Target: Cyclophilin-like domain-containing protein, from Pseudomonadota; the sequence may be one domain of it.

Target sequence: MNDAHQTAYFTANGQTFDIQLENNPTAQAFAELLPLDLTMRDHLNNEKFAALPNALPRQDQTAGYIQTGDIMLYQGGTLVVFYECFTSSYRYTRIGKINNPDQLKQALGRKDVQVKLTIE

Starting design, a nanobody, numbered sequentially along the chain: DVQLQESGGGLVQAGGSLRLSCAASGSLLSMRLVGWWRQAPGKEREFVARIAKSGSIKLADSVKGRFTISIDSAENTLALQMNRLKPEDTAVYYCFAFYTTVYWGQGTQVTVSS

Computed backbone of the complex, before any changes:
Amino acid sequence: MNDAHQTAYFTANGQTFDIQLENNPTAQAFAELLPLDLTMRDHLNNEKFAALPNALPRQDQTAGYIQTGDIMLYQGGTLVVFYECFTSSYRYTRIGKINNPDQLKQALGRKDVQVKLTIE
Amino acid sequence: DVQLQESGGGLVQAGGSLRLSCAASGSLLSMRLVGWWRQAPGKEREFVARIAKSGSIKLADSVKGRFTISIDSAENTLALQMNRLKPEDTAVYYCFAFYTTVYWGQGTQVTVSS
Repeated sequence: MNDAHQTAYFTANGQTFDIQLENNPTAQAFAELLPLDLTMRDHLNNEKFAALPNALPRQDQTAGYIQTGDIMLYQGGTLVVFYECFTSSYRYTRIGKINNPDQLKQALGRKDVQVKLTIE
Repeated sequence: DVQLQESGGGLVQAGGSLRLSCAASGSLLSMRLVGWWRQAPGKEREFVARIAKSGSIKLADSVKGRFTISIDSAENTLALQMNRLKPEDTAVYYCFAFYTTVYWGQGTQVTVSS
């Protein structure tokens, strides 16, 4: 049994947000990639996405209600960060969520964004 | 920065083989991961294969038993041997190298005809 709840950090445009990682094999594999620098692209004005350098374990579930700051894995290799709230029938594996995401949308903007992902 | 350049793509009949090569300006052996992704028209990029610094190899399920990935350390090139190609393998294939930042090549087209 994993006895640590890891905290990761998401930095965009000079603003740093804490990530609360899920306690699952996917989040653990994601954490092992950190530090990770990504150029994230916008999709549908509600999420940013980027290809990961490694495919991660999947346990896909229907998303249901998505909240700002949700961080998910799409199809094994795509990192998705949501910055709007909405209902989705798409299947994802949860990686974590950004705590206190109020300024996330502003930090991400509507264009490609450079993101730094780190872990302590 | 690492610059990556793919070669070896082309048109091949189903059941055929191709060997892709990726030349790198920086040491591939110093990277945490090196490998290949592909993107078919209208689809997101899909993981194909990678080699970790430890030497550990991972292949996507869709290519296991058909594709082989290797590094030529003397030439500092990454190779993808693709056998028993299927039309579903049609895509632009991208070489990548990763330490903290992911470096991508420009891609090489592989087209598999029925």

No laboratory measurement lies behind what follows: the structures and the binding outcomes alike are computational predictions.

### Round 1: L33Q + F98L

Both mutations replace hydrophobic side chains on the binder. L33, in CDR1, packs against P53 and N54 of the target. F98, in CDR3, packs against L36 and P53. Q33 brings a polar amide, while L98 keeps the hydrophobic character but gives up the aromatic ring.

Once the L33Q + F98L variant is adopted, the binder is predicted to bind the target more loosely. The starting design therefore remains the working design. The model does not settle on a trustworthy placement for the variant, so its new contacts can't be read. A likely reason is poorer hydrophobic cover over P53, which both original residues touch, but the pair doesn't show which mutation matters more.

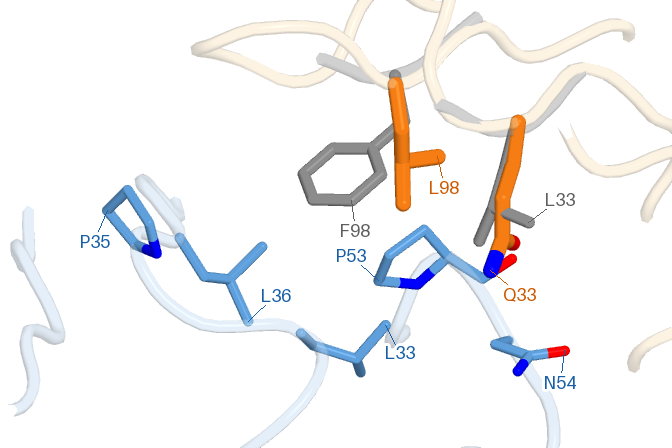
L33Q and F98L laid onto the earlier design's pose, near target residues L33, L36, P53 and N54; old side chains are gray, new ones orange and the target's residues blue. Dashes in these pictures mark polar contacts in a single prediction; the text counts only contacts that most of the models share.

### Round 2: T100V + V102I

Both mutations sit in CDR3. T100 packs on the target's P35, and its backbone hydrogen-bonds with the backbone of D37. V102 packs on P53. V100 swaps a hydroxyl for a methyl group, and I102 is slightly larger than the valine it replaces.

T100V + V102I against the target: predicted favorable, by a large margin. Both mutations are carried forward. V100 keeps the backbone pairing with D37 and now packs on P35, L36 and D37, while I102 reaches L36 and L52 as well as P53. The gain probably comes from added hydrophobic contact, though the two mutations can't be credited separately.

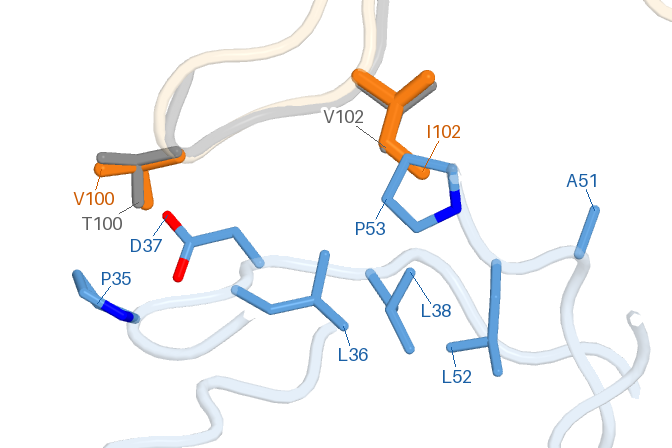
T100V and V102I beside target residues P35, L36, D37, L52 and P53.

### Round 3: F96Y + I102S

F96, another CDR3 residue, packs on the target's P53. I102 packs on L36, L52 and P53. Y96 adds a hydroxyl to the ring, and S102 puts a small polar side chain where a branched hydrophobic one was.

It seems that F96Y + I102S, when placed in the working design, is unfavorable to binding, and the predicted loss is large. Neither mutation is kept. The variant has no reliable modelled pose from which to read contacts. Serine is too small and polar to replace isoleucine's hydrophobic contact, which may explain much of the loss, but the share due to Y96 is unknown.

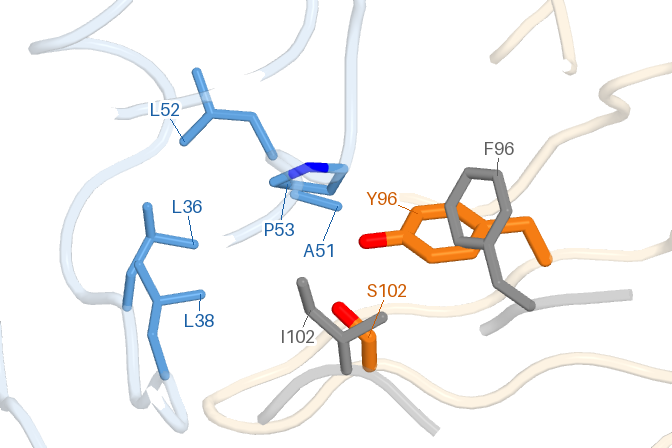
F96Y and I102S near target residues L36, L52 and P53.

### Round 4: R32M + Y99I

R32, in CDR1, uses its side chain to hydrogen-bond to the backbone of the target's E32, L33 and P35. Y99, in CDR3, makes only marginal contact with P35. M32 is long but uncharged, and I99 replaces an aromatic residue with an aliphatic one.

Once the R32M + Y99I variant is adopted, the binder is predicted to bind the target much more loosely. The working design is unchanged. The modelled complex is too uncertain to show what the new residues touch. Methionine can't supply arginine's charge or its hydrogen bonds, which is the likelier source of trouble given how little Y99 touches.

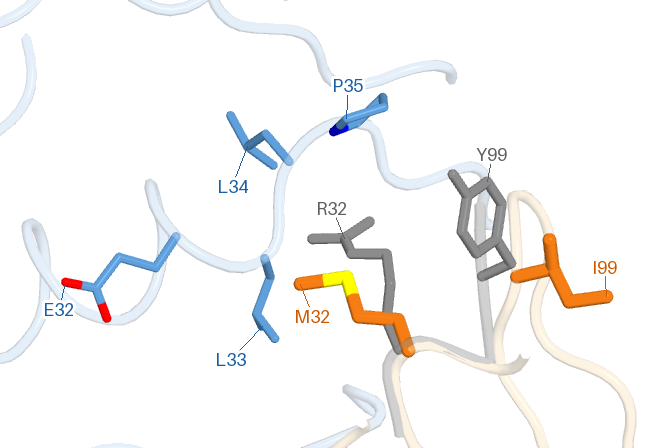
R32M and Y99I laid onto the earlier design's pose, near target residues E32, L33 and P35.

### Round 5: R32S + V100I

Here R32, with the same three backbone hydrogen bonds, becomes a short, uncharged serine. V100, which packs on the target's P35, L36 and D37 and pairs through its backbone with D37, becomes the slightly bulkier isoleucine.

R32S + V100I against the target: predicted strongly unfavorable. The working design stays as it was. Again no dependable placement emerges for either new side chain. Serine is probably too short to replace arginine's reach, but the extra bulk of I100 may also contribute, and this pair doesn't separate the two.

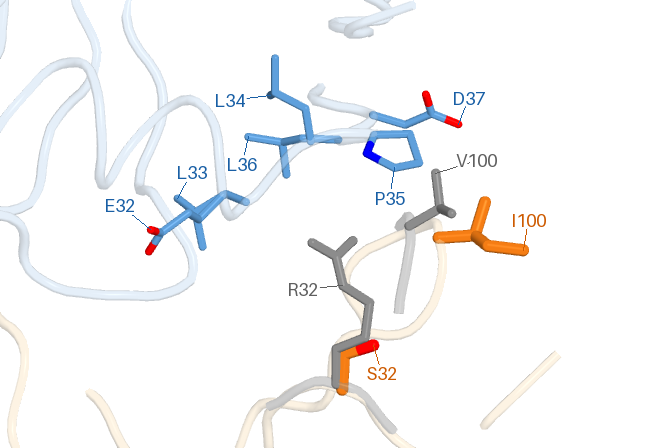
R32S and V100I laid onto the earlier design's pose, near target residues E32, L33, P35, L36 and D37.

### Round 6: F98V

This mutation stands alone. F98 packs on the target's L36 and P53, and V98 offers a smaller hydrophobic side chain without a ring.

It seems that F98V, when placed in the working design, is unfavorable to binding, with a large predicted loss. F98 stays. The variant's pose is not credible enough to yield contacts, but with nothing else changed, the loss belongs to this position. Valine probably covers too little of the surface that the phenylalanine ring fills.

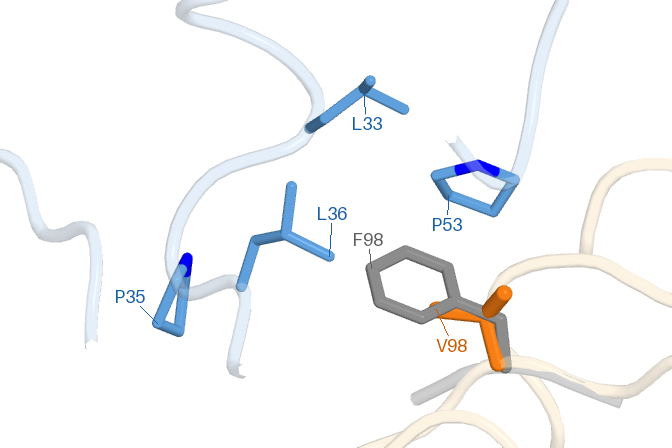
F98V laid onto the earlier design's pose, near target residues L36 and P53.

### Round 7: L33Y + I102M

L33 of the binder packs on P53 and N54, and I102 packs on L36, L52 and P53. Y33 introduces a large aromatic side chain with a hydroxyl, while M102 is longer and more flexible than isoleucine.

Once the L33Y + I102M variant is adopted, the binder is predicted to bind the target more tightly. Both mutations join the working design. Y33 keeps P53 and N54 and adds the target's L33. M102 holds L52 and P53 but gives up L36. Elsewhere, framework residue W37 gains packing on A51 and a side-chain hydrogen bond to the backbone of L52, F47 gains N54, and R32 loses its bond to P35. Tyrosine's larger surface is a plausible contributor, but the gain belongs to the pair.

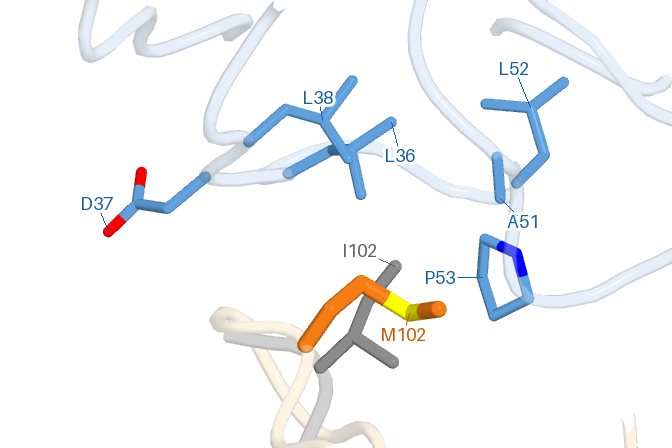
I102M beside target residues L36, L52 and P53.

### Round 8: Y33H

Only Y33 changes here. It packs on the target's L33, P53 and N54, and H33 is a smaller, more polar ring.

Y33H against the target: predicted strongly unfavorable. Y33 is retained. The model finds no convincing pose for the histidine variant. Since the mutation is alone, the loss can be assigned to it, and the likely reason is that histidine offers less hydrophobic surface than tyrosine.

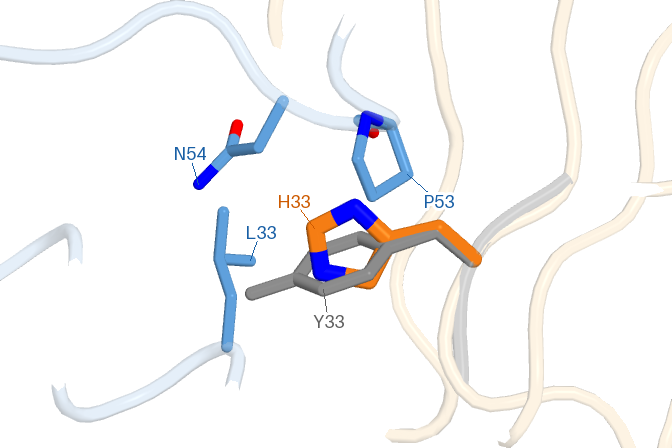
Y33H laid onto the earlier design's pose, near target residues L33, P53 and N54.

### Round 9: R32V + K58Y

R32 now hydrogen-bonds to the backbone of the target's E32 and L33 and packs on L33. K58, in CDR2, hydrogen-bonds through its side chain to the backbone of A55 and packs on that residue. V32 is short and hydrophobic, and Y58 is bulky and aromatic.

It seems that R32V + K58Y, when placed in the working design, is unfavorable to binding, again by a large predicted margin. Neither is adopted. No contacts can be assigned with confidence. Valine can't make arginine's hydrogen bonds, a probable cost, but the effect of Y58 remains hidden behind it.

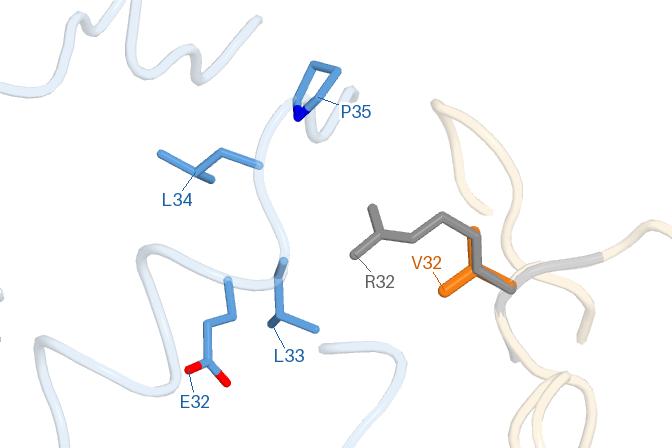
R32V laid onto the earlier design's pose, near target residues E32, L33 and P35.

### Round 10: R32V + Y33L

V32 appears again, this time beside a return to the original L33 in the binder. The residues being replaced are R32, bonded to the backbone of the target's E32 and L33, and Y33, which packs on L33, P53 and N54.

Once the R32V + Y33L variant is adopted, the binder is predicted to bind the target far more loosely. Both old residues stay. The modelled placement is unreliable. The starting design already carries L33, so losing arginine's polar contacts is the more likely main cost, though the pair can't prove it.

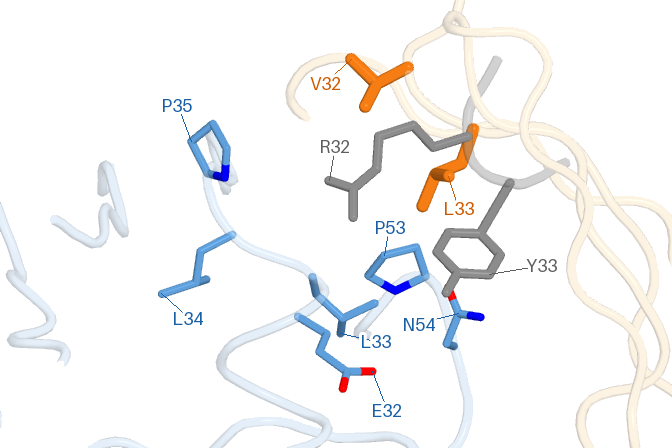
R32V and Y33L near target residues E32, L33, P53 and N54.

### Round 11: R32Y + T101I

R32 holds the same contacts with the target's E32 and L33. T101, in CDR3, only grazes D37. Y32 is large and can still hydrogen-bond but has no positive charge, and I101 trades a hydroxyl for hydrophobic bulk.

R32Y + T101I against the target: predicted strongly unfavorable. The working design carries on without them. Nothing firm can be said about the new contacts. Tyrosine's lack of charge may be what hurts, with a contribution from I101 still possible.

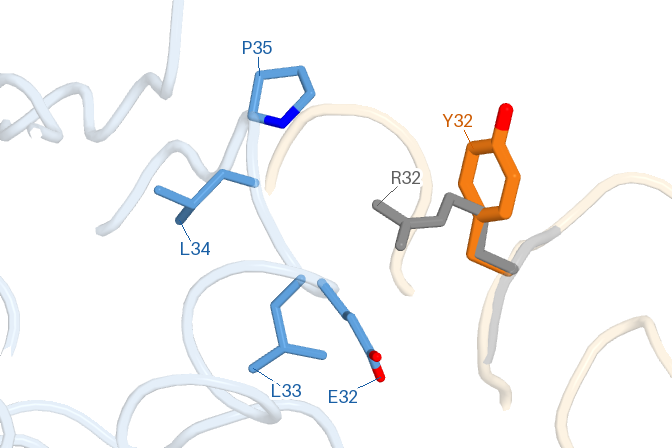
R32Y laid onto the earlier design's pose, near target residues E32, L33 and P35.

### Round 12: R32S + K58V

S32 returns, now joined by V58. The first removes the side chain that bonds to the backbone of the target's E32 and L33. The second removes the lysine that bonds to and packs on A55, leaving a short, branched hydrophobic residue.

It seems that R32S + K58V, when placed in the working design, is unfavorable to binding, and the predicted drop is large. Neither mutation is kept. The binder shifts in the model, and neither S32 nor V58 holds a lasting contact with the target. W37 picks up N54 but loses A51 and its bond to L52, and Y33 loses N54. Two short side chains probably can't replace two long ones that anchor the binder here.

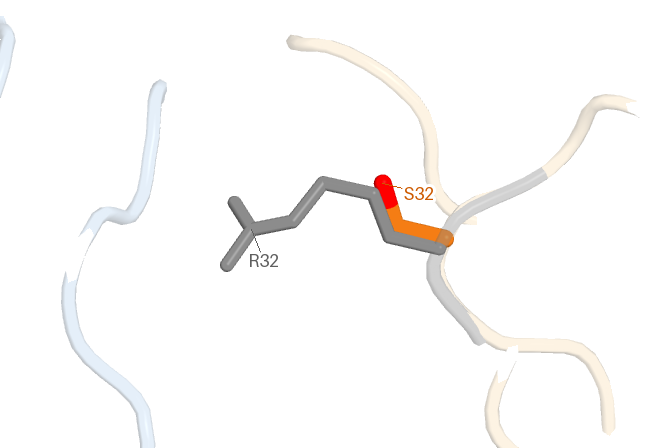
R32S with the old binder laid onto the new pose; no target residue is close enough to be drawn.

### Round 13: K58M

K58 changes alone. It bonds to the backbone of the target's A55 and packs on the same residue. M58 has similar length but no charge.

Once the K58M variant is adopted, the binder is predicted to bind the target more tightly. M58 enters the working design. It packs on N54 and A55, although the hydrogen bond is gone and R32 no longer packs on the target's L33. An uncharged, flexible side chain probably suits the small hydrophobic A55 better than lysine does.

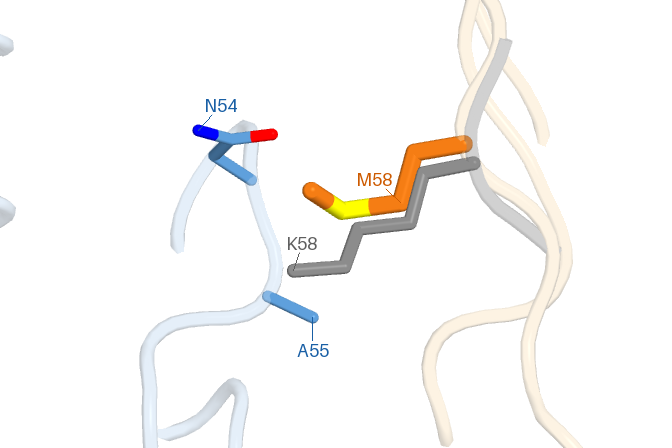
K58M beside target residues N54 and A55.

### Round 14: M58L + T101A

M58 packs on the target's N54 and A55, and T101 still only grazes D37. L58 is a more compact hydrophobic residue, and A101 cuts threonine down to a single methyl group.

M58L + T101A against the target: predicted favorable. Both are carried forward. L58 packs on A55 alone, and A101 touches D37 as lightly as before. R32 regains its packing on the target's L33, while V100 loses L36. These mixed changes don't clearly explain the gain, and the two mutations can't be ranked against each other.

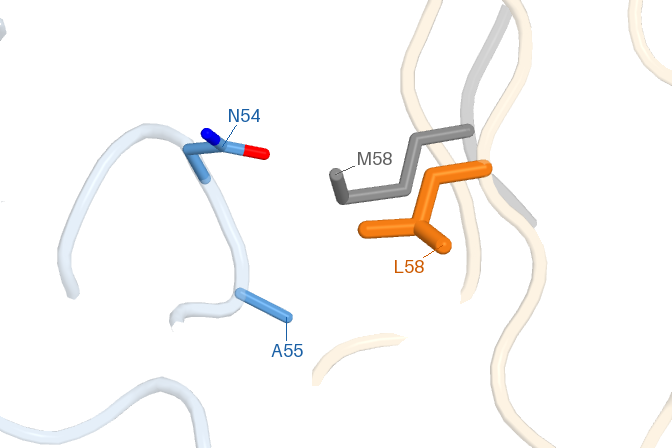
M58L beside target residues N54 and A55.

### Round 15: F98I + Y99R

F98 still packs on the target's L36 and P53, and its neighbor Y99 barely meets P35. I98 is a branched aliphatic residue, and R99 adds length and a positive charge.

It seems that F98I + Y99R, when placed in the working design, is unfavorable to binding, with a large predicted loss. F98 and Y99 remain. The variant gives no pose worth interpreting. Loss of the aromatic ring at 98 is a reasonable suspect, but the new charge at 99 may matter too.

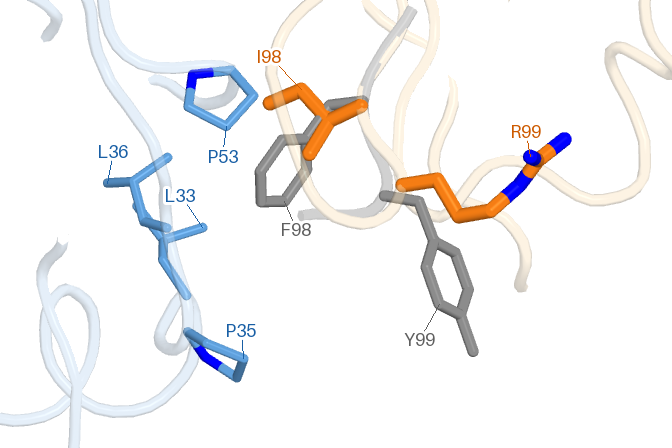
F98I and Y99R laid onto the earlier design's pose, near target residues P35, L36 and P53.

### Round 16: F98R

F98 is now tested alone against arginine, which would place a long, charged side chain beside the target's L36 and P53.

Once the F98R variant is adopted, the binder is predicted to bind the target much more loosely. The working design keeps F98. The new side chain has no trustworthy modelled position, but the loss can be pinned to this one mutation. A positive charge is probably a poor match for the hydrophobic surface of L36 and P53.

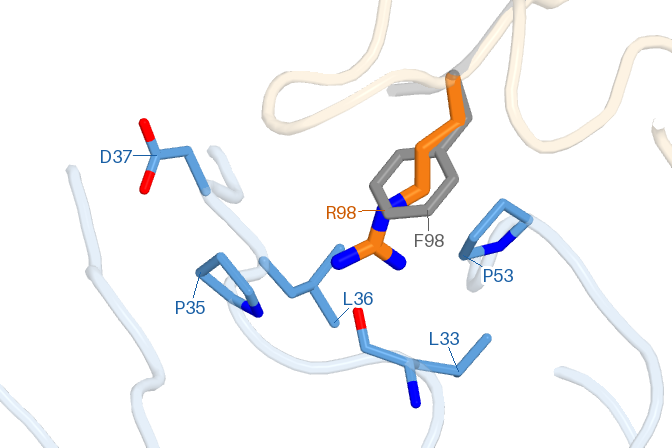
F98R laid onto the earlier design's pose, near target residues L36, D37 and P53.

### Round 17: L58N + F96L

L58 packs on the target's A55, and F96 packs on P53. N58 is polar, and L96 is hydrophobic but lacks a ring.

L58N + F96L against the target: predicted strongly unfavorable. Neither is adopted. N58 only brushes N54, whereas L96 still packs on P53. R32 gains a bond to the backbone of P35 and V100 regains L36, but W37 loses its bond to L52 and F47 loses N54. The polar side chain at 58 probably gives up useful hydrophobic contact, though F96L may share the blame.

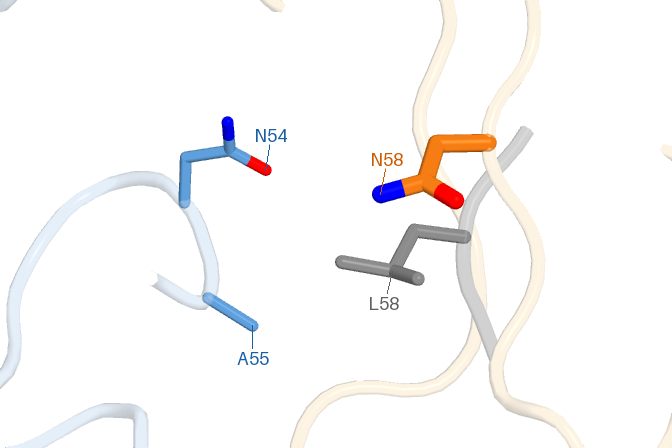
L58N near target residues N54 and A55.

### What this target wants from a binder

The best design overall is the working design from round 14. It differs from the start by L33Y, K58L, T100V, T101A and V102M, and its predicted binding is far better.

Final design: DVQLQESGGGLVQAGGSLRLSCAASGSLLSMRYVGWWRQAPGKEREFVARIAKSGSILLADSVKGRFTISIDSAENTLALQMNRLKPEDTAVYYCFAFYVAMYWGQGTQVTVSS

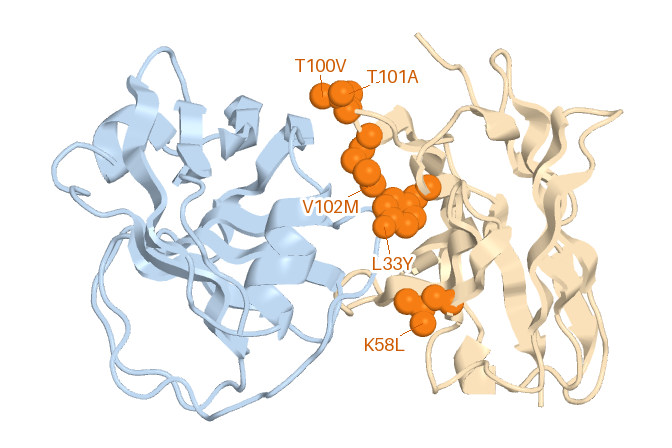
The whole final complex, with the target in pale blue, the binder in pale orange and the side chains that differ from the start as orange spheres.

The predictions favor a binder that covers the target's L36, L52, P53 and A55 with hydrophobic side chains and holds the backbone near E32 and L33 with a polar anchor.

Position 98 gives the clearest lesson: keep phenylalanine. Valine and arginine each fail alone in the predictions, and leucine and isoleucine fail in pairs. Position 33 favors a large aromatic residue with some polarity. Tyrosine arrives in a favorable pair, and histidine alone is predicted to be much worse. Leucine is workable in the starting design.

Keep arginine at 32. Methionine, serine, valine and tyrosine all accompany large predicted losses, but always with a second mutation, so the case is strong rather than isolated.

At 58, an uncharged, flexible hydrophobic residue is favored: methionine improves on lysine by itself, and leucine follows in a favorable pair. Avoid asparagine, with the caution that it is tested only beside F96L. Valine and tyrosine are tested only alongside the loss of R32, so they remain open questions.

In CDR3, valine at 100 and a medium-sized hydrophobic residue at 102 are favored, and serine at 102 looks risky. Phenylalanine at 96 is the safer choice, although neither of its replacements is tested alone. Alanine at 101 is acceptable.

Finally, the binder's R45 lies close to the target's R41, an unhelpful pairing of like charges that no round examines.